Substitutions in a nanobody directed at an MmcQ/YjbR family protein

The target is an MmcQ/YjbR family DNA-binding protein, or possibly one domain of it.

Target sequence: MRTKSLCRVKDPDTVVVMCPLEEKELLIAAAPEIYYETDHYKGWPAVLVRIHAISTAELALRLERAFAMQAPKTVLKAWRKQSV

Starting nanobody, numbered sequentially along the chain: QVQLVESGGGLVQAGGSLRLSCAASGSNFSILIVGWYRQAPGKQRELVAVITASGKTFYADSVEGRSTISSDNAKNTVYLQLSSLKPEDTAVYYCNAIVLDRSVGGALRDYWGQGTQVTVSS

Backbone model:
């Protein structure tokens, strides 16, 4: 499991967070200034999050829900540590 | 920058208890999720317990009912209370935190401690 995946994005102010497809569509519709997708991620259960637009509390809830999707398999994509 | 330091490990007899601590230090950061992991010799690192910023907890099946994860936000410290310890619980225990580090432009990072050894004798 690579440690770069939570904050790994082409754009350094974007994080990819696991998210059910139905919820992703609602988030993008409700807050497109925060949540989006690219063609690469269409159909995938992940949403792109603009880390400088999202509040700390909301990001915490998104990560909590992302963790819950992966329990009990227990490896969050975001846990992999980036090499310096 | 954030440092995580584990403590509280040691040698304990089967049936005993230990409280592990994970203390976070640094400036201008917010902890979003903390997890305890363990790695026994010859085995893969496995998740033990998680606590989120909202206080929600999750436990691996192998420790459910025998462990409690909790936090003291005033001390930036997360605890793992282990009870009814078995020799199978022998491992190095690591804490991991997902942190929003405001000092580097709001970067989301994960940090690991160096680990604390728990040894359970029969």
């Amino acid at each position: 499991m690579r440690t770069k995946s939570l904050c790994r994005v082409k754009d350094p102010d974007t994080v990819v967070v696991m998210c059910p497809l139905e919820e992703k569509e609602l988030l993008i519709a409700a807050a497109p200034e925060i949540y989006y997708e690219t063609d690469h991620y269409k159909g995938w259960p992940a949403v792109l999050v603009r880390i400088h637009a999202i509040s700390t509390a909301e990001l915490a809830l998104r990560l909590e829900r992302a963790f819950a999707m992966q329990a009990p398999k227990t490896v969050l994509k975001a846990w992999r540590k980036q090499s310096v | 920058q954030v440092q995580l330091v584990e403590s509280g490990g040691g040698l304990v007899q089967a049936g005993g208890s230990l409280r592990l601590s994970c203390a976070a230090s640094g400036s201008n950061f917010s902890i979003l999720i903390v997890g305890w992991y363990r790695q026994a010799p010859g085995k893969q690192r496995e998740l033990v317990a998680v606590i989120t910023a909202s206080g929600k907890t999750f436990y691996a099946d192998s420790v459910e009912g025998r462990s409690t994860i909790s936090s003291d936000n005033a001390k930036n410290t997360v605890y793992l209370q282990l009870s009814s310890l078995k020799p199978e619980d022998t491992a190095v225990y690591y804490c991991n935190a997902i942190v929003l580090d405001r000092s580097v432009g709001g970067a989301l990072r994960d940090y690991w401690g160096q680990g604390t050894q728990v040894t359970v004798s029969s």

All structures and binding effects here are computed, and only experiments could confirm them.

Step 1. With methionine in place of Val50 in CDR2, the nanobody ranks lower than the starting design, which remains the template. Valine rests against target Phe67. Methionine keeps that contact and reaches target Trp79, while binder Asp110 gains a hydrogen bond to target Thr3. These gains do not explain the result, though a flexible chain may cost more to hold still than compact valine.

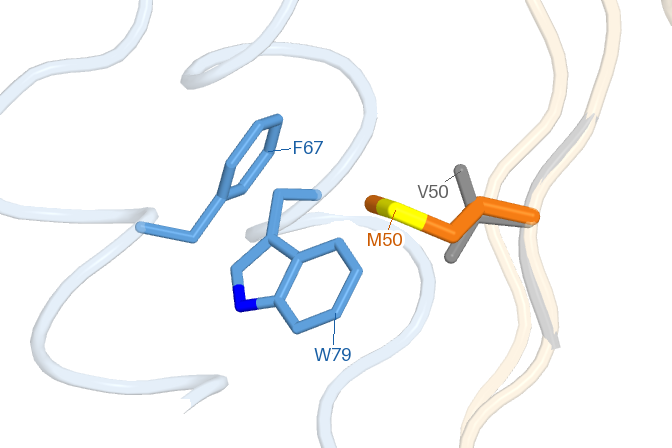
Methionine in place of Val50 near target Phe67 and Trp79, with the old binder overlaid on the new pose, the old side chain gray, the new one orange and target residues blue. Here and below, any dashes link polar atoms that lie close in one sampled model; only those that persist from model to model count as bonds in the text.

Step 2. Lysine in place of Leu100 in CDR3 reduces predicted binding, so leucine stays. Leucine lies against target Ile51 and Thr56, whereas lysine hydrogen-bonds to the backbone of target Ile54. The pose shifts, bringing binder Asp61 against target Thr74. A charged tip is probably a poor exchange for nonpolar contact at this spot.

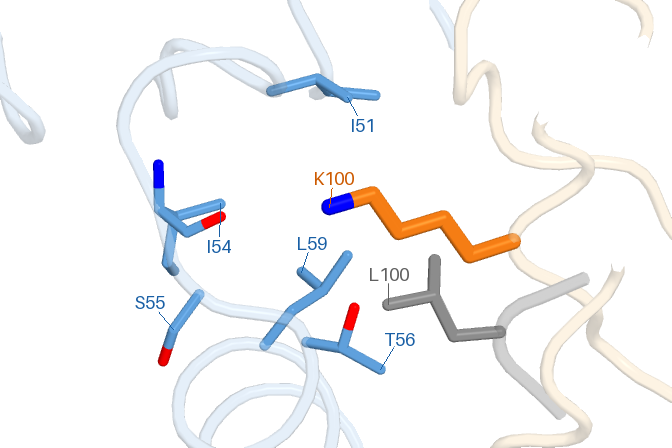
Lysine in place of Leu100, with target Ile51, Ile54, Ser55, Thr56 and Leu59.

Step 3. Lysine in place of Thr52 and isoleucine in place of Ala53, both in CDR2, give a far poorer predicted binder, and neither is kept. In the template, Thr52 sits against target Glu64 and hydrogen-bonds to it, while Ala53 just grazes target Ala60. The variant cannot be placed reliably. Lysine might seem a natural partner for glutamate, but either larger side chain could crowd this close approach to the helix.

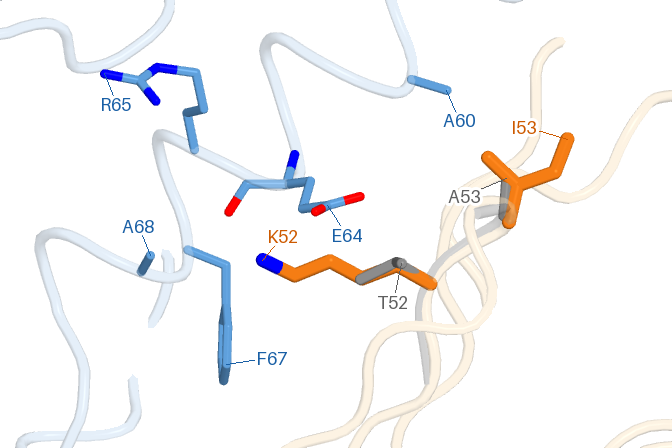
Lysine in place of Thr52 and isoleucine in place of Ala53, overlaid on the template's pose beside target Ala60, Glu64, Arg65, Phe67 and Ala68.

Step 4. Phenylalanine in place of Leu32 in CDR1, with arginines in place of Ser54 and Lys56 in CDR2, improves predicted binding and makes the new template. Phe32 retains leucine's contacts with target Leu59, Ala60 and Leu63 and adds target Thr56. Where serine offered a hydrogen bond to target Glu64, Arg54 forms a salt bridge and also lies along target Ala60 and Leu61. Arg56 touches Glu64 as lysine did. As the pose shifts, binder Leu47 leaves target Phe67 and binder Gly105 loses its backbone hydrogen bond to target His52. Broader coverage of the helix and charge pairing plausibly outweigh these losses, but the credit belongs to the group.

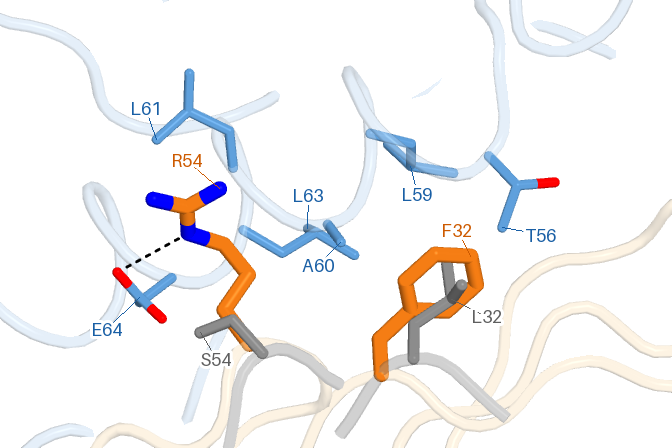
Phenylalanine in place of Leu32 and arginine in place of Ser54, with target Thr56, Leu59, Ala60, Leu61, Leu63 and Glu64.

Step 5. Phenylalanine in place of Leu100 ranks lower, and the template is retained. Both side chains contact target Ile51, so the contacts offer no clear explanation. Taken with the lysine result, this suggests that leucine's shape matters as well as its nonpolar character.

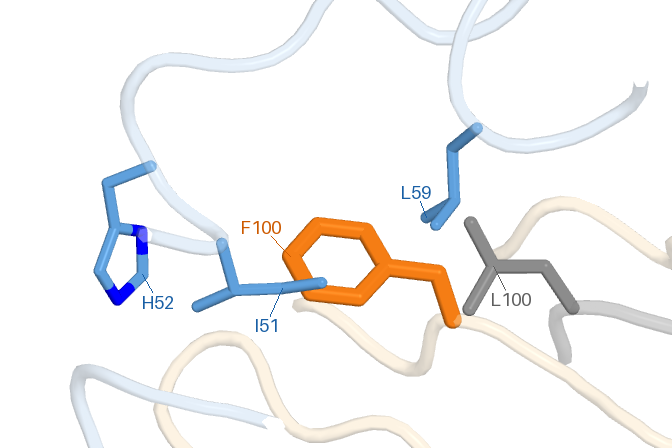
Phenylalanine in place of Leu100, with target Ile51, His52 and Leu59.

Step 6. Tyrosine in place of Phe58 in CDR2 and glycine in place of Arg109 in CDR3 yield a better predicted binder, which becomes the template. Phe58 leans on target Phe67, whereas Tyr58 settles against target Thr74 and Val75 and hydrogen-bonds to Thr74. Binder Thr57 also gains a backbone hydrogen bond to target Trp79. Neither residue at binder position 109 has a lasting target contact. Tyrosine's combination of ring and hydroxyl is the more visible explanation, although glycine could contribute by changing the loop's flexibility or charge.

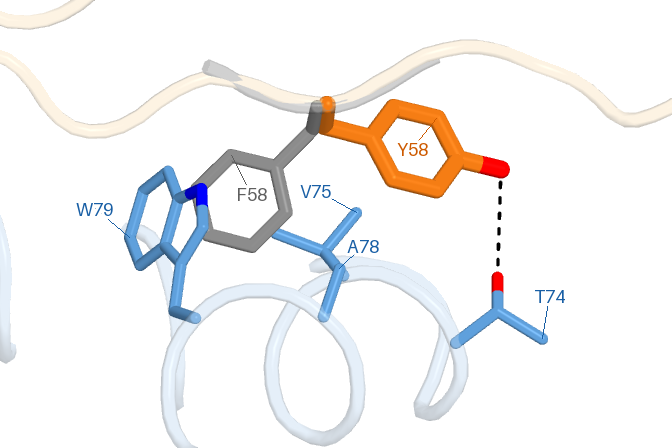
Tyrosine in place of Phe58 near target Thr74, Val75, Ala78 and Trp79, with the old binder overlaid on the new pose.

Step 7. Arginine in place of Tyr58 sharply reduces predicted binding and is not carried forward. The tyrosine contacts with target Thr74 and Val75 disappear, and the nanobody adopts a different pose, with Arg58 hydrogen-bonded to the backbone of target Ala29 and touching target Ala30 and Pro32. The relocation suggests that a long, charged side chain cannot support the earlier arrangement.

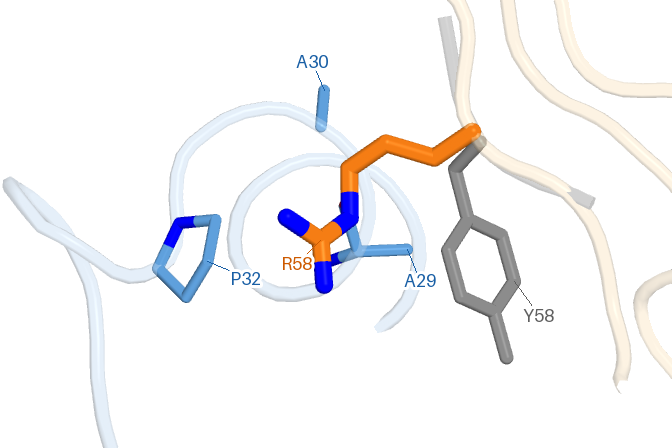
Arginine in place of Tyr58 near target Ala29, Ala30 and Pro32, with the old binder overlaid on the new pose.

Step 8. With glutamine in place of Tyr58, the design ranks lower, so tyrosine stays. Glutamine trades the hydrogen bond to target Thr74 for one to the backbone of target Val75, and contacts Val75, Ala78 and Trp79. The pose shifts, and binder Ile98 meets target Leu6, but binder Thr57 loses its backbone hydrogen bonds to target Trp79 and Gln82. The rigid tyrosine ring may help hold its neighbor in position, which hydrogen-bonding ability alone would not achieve.

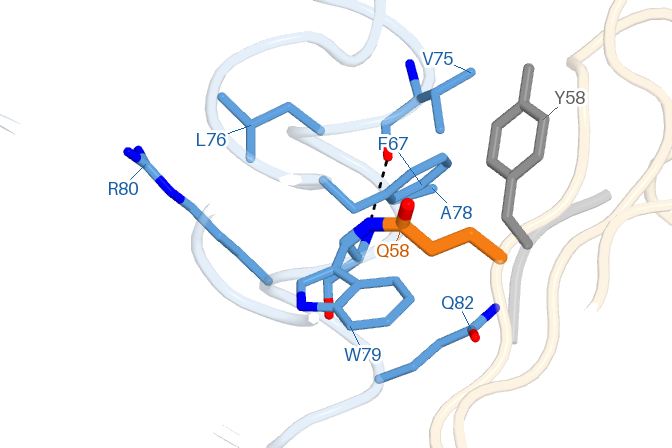
Glutamine in place of Tyr58, with target Phe67, Val75, Leu76, Ala78, Trp79, Arg80 and Gln82.

Step 9. Threonine in place of Arg54, together with glutamate in place of Gly109, makes a poorer predicted binder, leaving the template as it is. Threonine still touches and hydrogen-bonds to target Glu64, but lacks arginine's salt bridge and its reach to target Ala60 and Leu61. Glu109 only brushes target Val9, and binder Ile98 gains contact with target Leu6. Losing arginine's charge and length is a likely cause, though the added glutamate may share the responsibility.

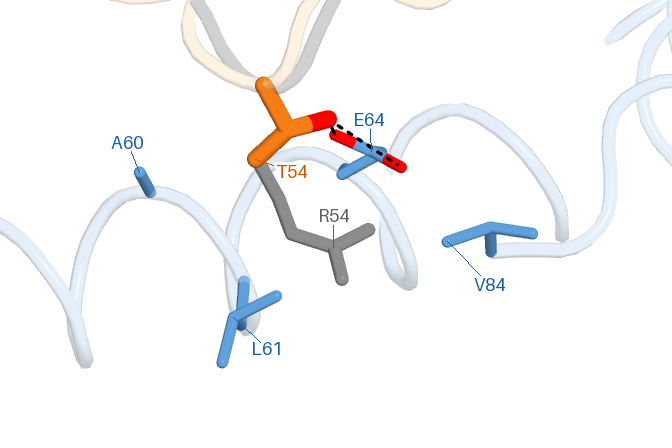
Threonine in place of Arg54, with target Ala60, Leu61, Glu64 and Val84.

Step 10. Leucines in place of Phe32 and Ile33 in CDR1, plus asparagine in place of Asp110 in CDR3, reduce predicted binding, and all are set aside. Leu32 holds target Leu59 and Leu63 but gives up Thr56 and Ala60. Binder residue 33 moves from target Leu63 and Phe67 to Thr3 and Leu6, and residue 110 goes from skimming target Met1 to contacting Lys4.

In the shifted pose, binder Tyr37 hydrogen-bonds to the backbone of target Thr3, and binder Leu47 and Tyr58 meet target Phe67. However, binder Arg54 leaves target Ala60, Tyr58 loses its hydrogen bond to target Thr74, and binder Leu108 leaves target Leu63. Even conservative substitutions can rearrange an interface, and here the new contacts apparently fail to compensate for the lost ones.

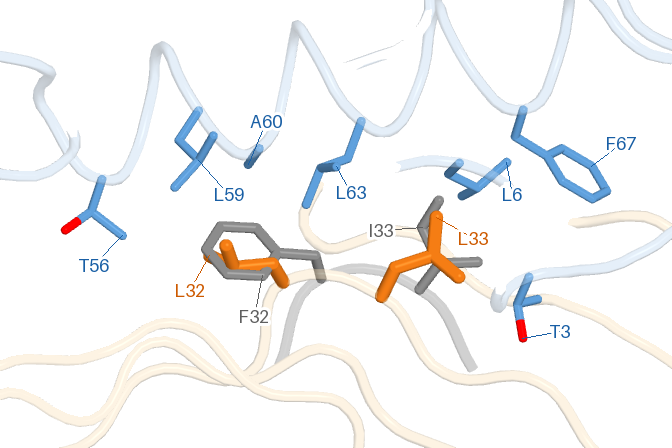
Leucines in place of Phe32 and Ile33, with target Thr3, Leu6, Thr56, Leu59, Ala60, Leu63 and Phe67.

Step 11. Glutamate in place of Tyr58, combined with prolines in place of Gly109 and Asp110, ranks far lower and is dropped. No dependable pose emerges. The substitutions remove the ring that meets target Thr74 and Val75, and they restrict the CDR3 backbone at positions that have little direct contact. Either change could be disruptive, and their effects cannot be separated.

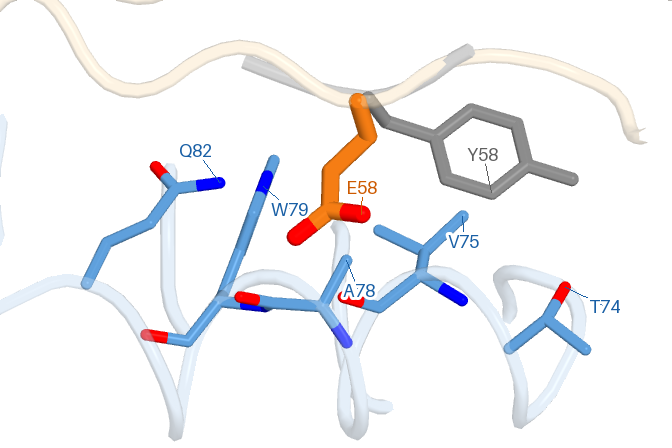
Glutamate in place of Tyr58, overlaid on the template's pose beside target Thr74, Val75, Ala78, Trp79 and Gln82.

Step 12. Isoleucine in place of Gly106 in CDR3 ranks higher and enters the template. Glycine only grazes target Pro12, while isoleucine lightly touches target Val9, Pro12, Val15, Ile51 and His52. Binder Arg102 loses its hydrogen bond to target Thr56. This single substitution accounts for the gain, perhaps because it loosely fills a mostly nonpolar space or stiffens the loop, although none of its contacts is firm.

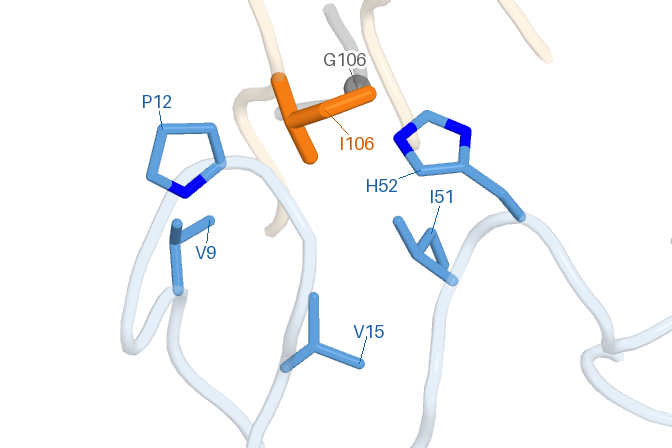
Isoleucine in place of Gly106, with target Val9, Pro12, Val15, Ile51 and His52.

Step 13. Alanine in place of Phe32 and phenylalanine in place of Tyr58 produce a much poorer predicted binder, so the template stands. The variant's position on the target is uncertain. Alanine is too short to cover target Thr56, Leu59, Ala60 and Leu63 as the ring does, and Phe58 lacks the hydroxyl for target Thr74. Since earlier designs with Phe58 have defined poses, alanine is the stronger suspect, but it is not tested alone.

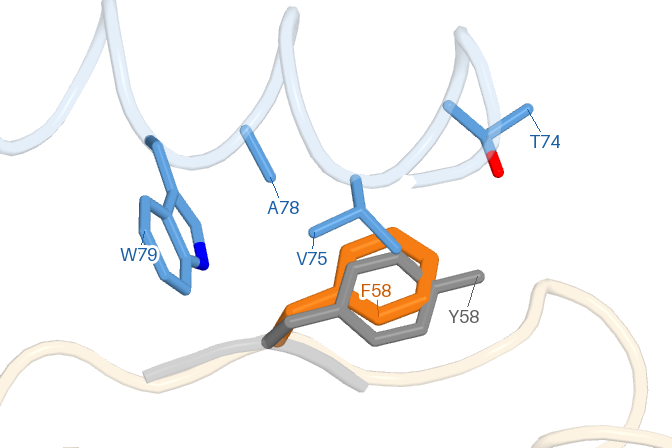
Phenylalanine in place of Tyr58, with target Thr74, Val75, Ala78 and Trp79.

Step 14. With tyrosine in place of Leu100 and serine in place of Asp110, predicted binding is greatly reduced, and both are discarded. In the template, Leu100 meets target Ile51, and Asp110 now touches and hydrogen-bonds to target Thr3. The variant docks differently, with Tyr100 on target Leu61 and Ser110 against target Glu23, forming a backbone hydrogen bond. A poor fit for rings at binder position 100 would agree with step 5, though losing the aspartate may also matter.

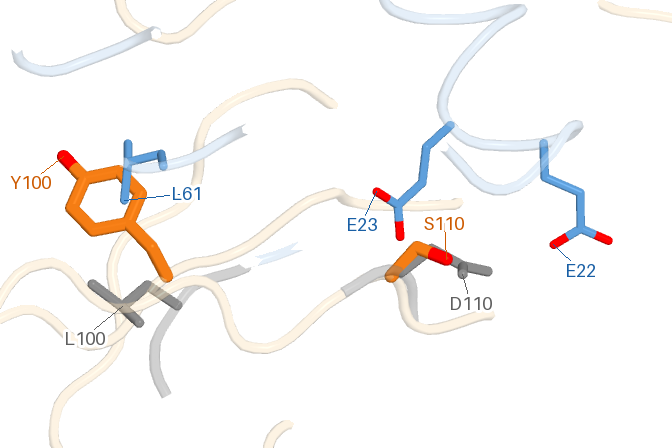
Tyrosine in place of Leu100 and serine in place of Asp110 near target Glu22, Glu23 and Leu61, with the old binder overlaid on the new pose.

Step 15. Asparagine in place of Ile106 and isoleucine in place of Leu108 rank lower as a pair and are not adopted. Replacing isoleucine's light touches, Asn106 contacts target Ile51 and hydrogen-bonds to target His52 and the backbone of Pro12. Ile108 preserves leucine's contacts with target Cys7, Val15 and Leu63 and adds Arg8. The contacts alone do not account for the decline. Stripping water from a polar amide may cost more than its new bonds repay, or isoleucine's branching may fit less well at position 108.

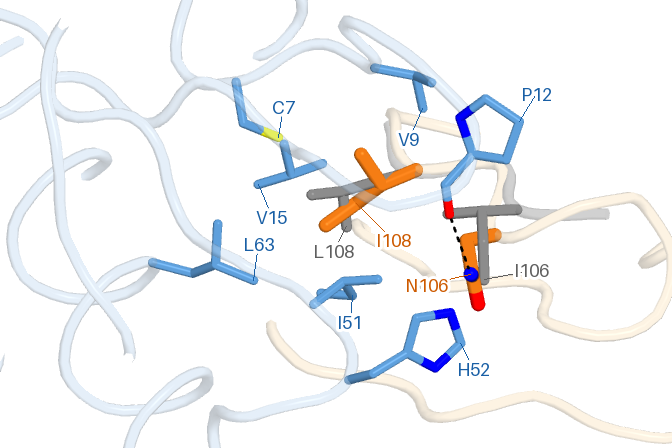
Asparagine in place of Ile106 and isoleucine in place of Leu108, with target Cys7, Val9, Pro12, Val15, Ile51, His52 and Leu63.

Step 16. Tyrosines in place of Arg56 and Ile98, with arginine in place of Leu108, rank far lower, and the template is kept. There is no trustworthy pose for this variant. In the template, Arg56 forms a salt bridge with target Glu64 and lies against Trp79 and Val84, Ile98 in CDR3 touches target Thr3, and Leu108 covers target Cys7, Val15 and Leu63. Removing a charge pair, adding bulk and putting a charge on a nonpolar patch could each contribute.

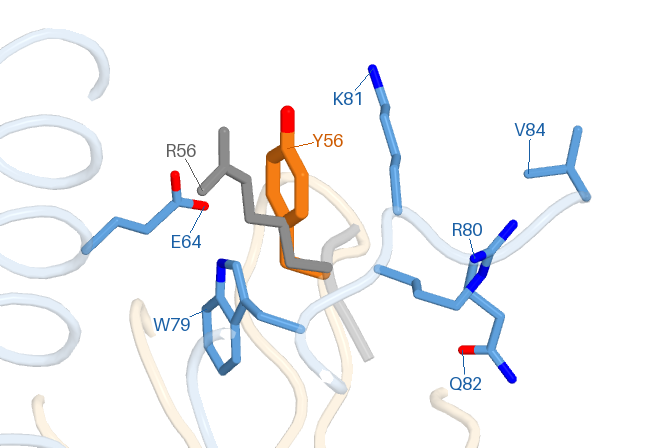
Tyrosine in place of Arg56, with target Glu64, Trp79, Arg80, Lys81, Gln82 and Val84.

The best design overall is the template from step 12. It ranks far higher than the start, has a confidently predicted interface, and carries the substitutions Phe32, Arg54, Arg56, Tyr58, Ile106 and Gly109.

Final sequence: QVQLVESGGGLVQAGGSLRLSCAASGSNFSIFIVGWYRQAPGKQRELVAVITARGRTYYADSVEGRSTISSDNAKNTVYLQLSSLKPEDTAVYYCNAIVLDRSVGIALGDYWGQGTQVTVSS

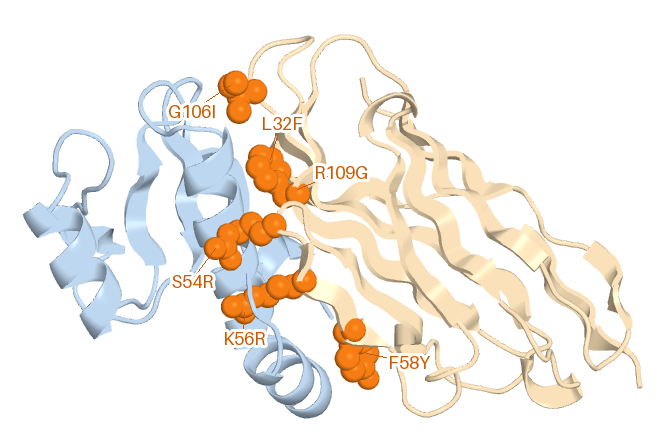
The whole final complex, with the target pale blue, the binder pale orange and side chains that differ from the start as orange spheres.

Against this target, the predictions favor nonpolar coverage of one helix face, flanked by specific polar contacts. A large hydrophobic residue at binder position 32, here phenylalanine, spans target Thr56, Leu59, Ala60 and Leu63, while the compact binder residues Ile33 and Val50 meet target Phe67. Target Glu64 is the polar center, served by a small hydroxyl-bearing residue at binder position 52 and arginines at 54 and 56. Tyrosine is preferred at binder position 58, where it engages target Thr74 and Val75 while the neighboring Thr57 backbone bonds to target Trp79 and Gln82.

In CDR3, the predictions favor aliphatic side chains: Leu100 against target Ile51, Ile106 near target Val9 and Pro12, and Leu108 on target Cys7, Val15 and Leu63. Binder Ile98 and Asp110 complete the interface at target Thr3.

The single substitutions argue against methionine at binder position 50, arginine or glutamine at 58, and lysine or phenylalanine at 100. With less certainty, the combined ones argue against bulk at 52 and 53, a tiny side chain at 32, polar or charged residues at 106 and 108, and prolines at 109 and 110. Extra contacts or hydrogen bonds do not by themselves improve predicted binding, so each is best weighed against what it displaces.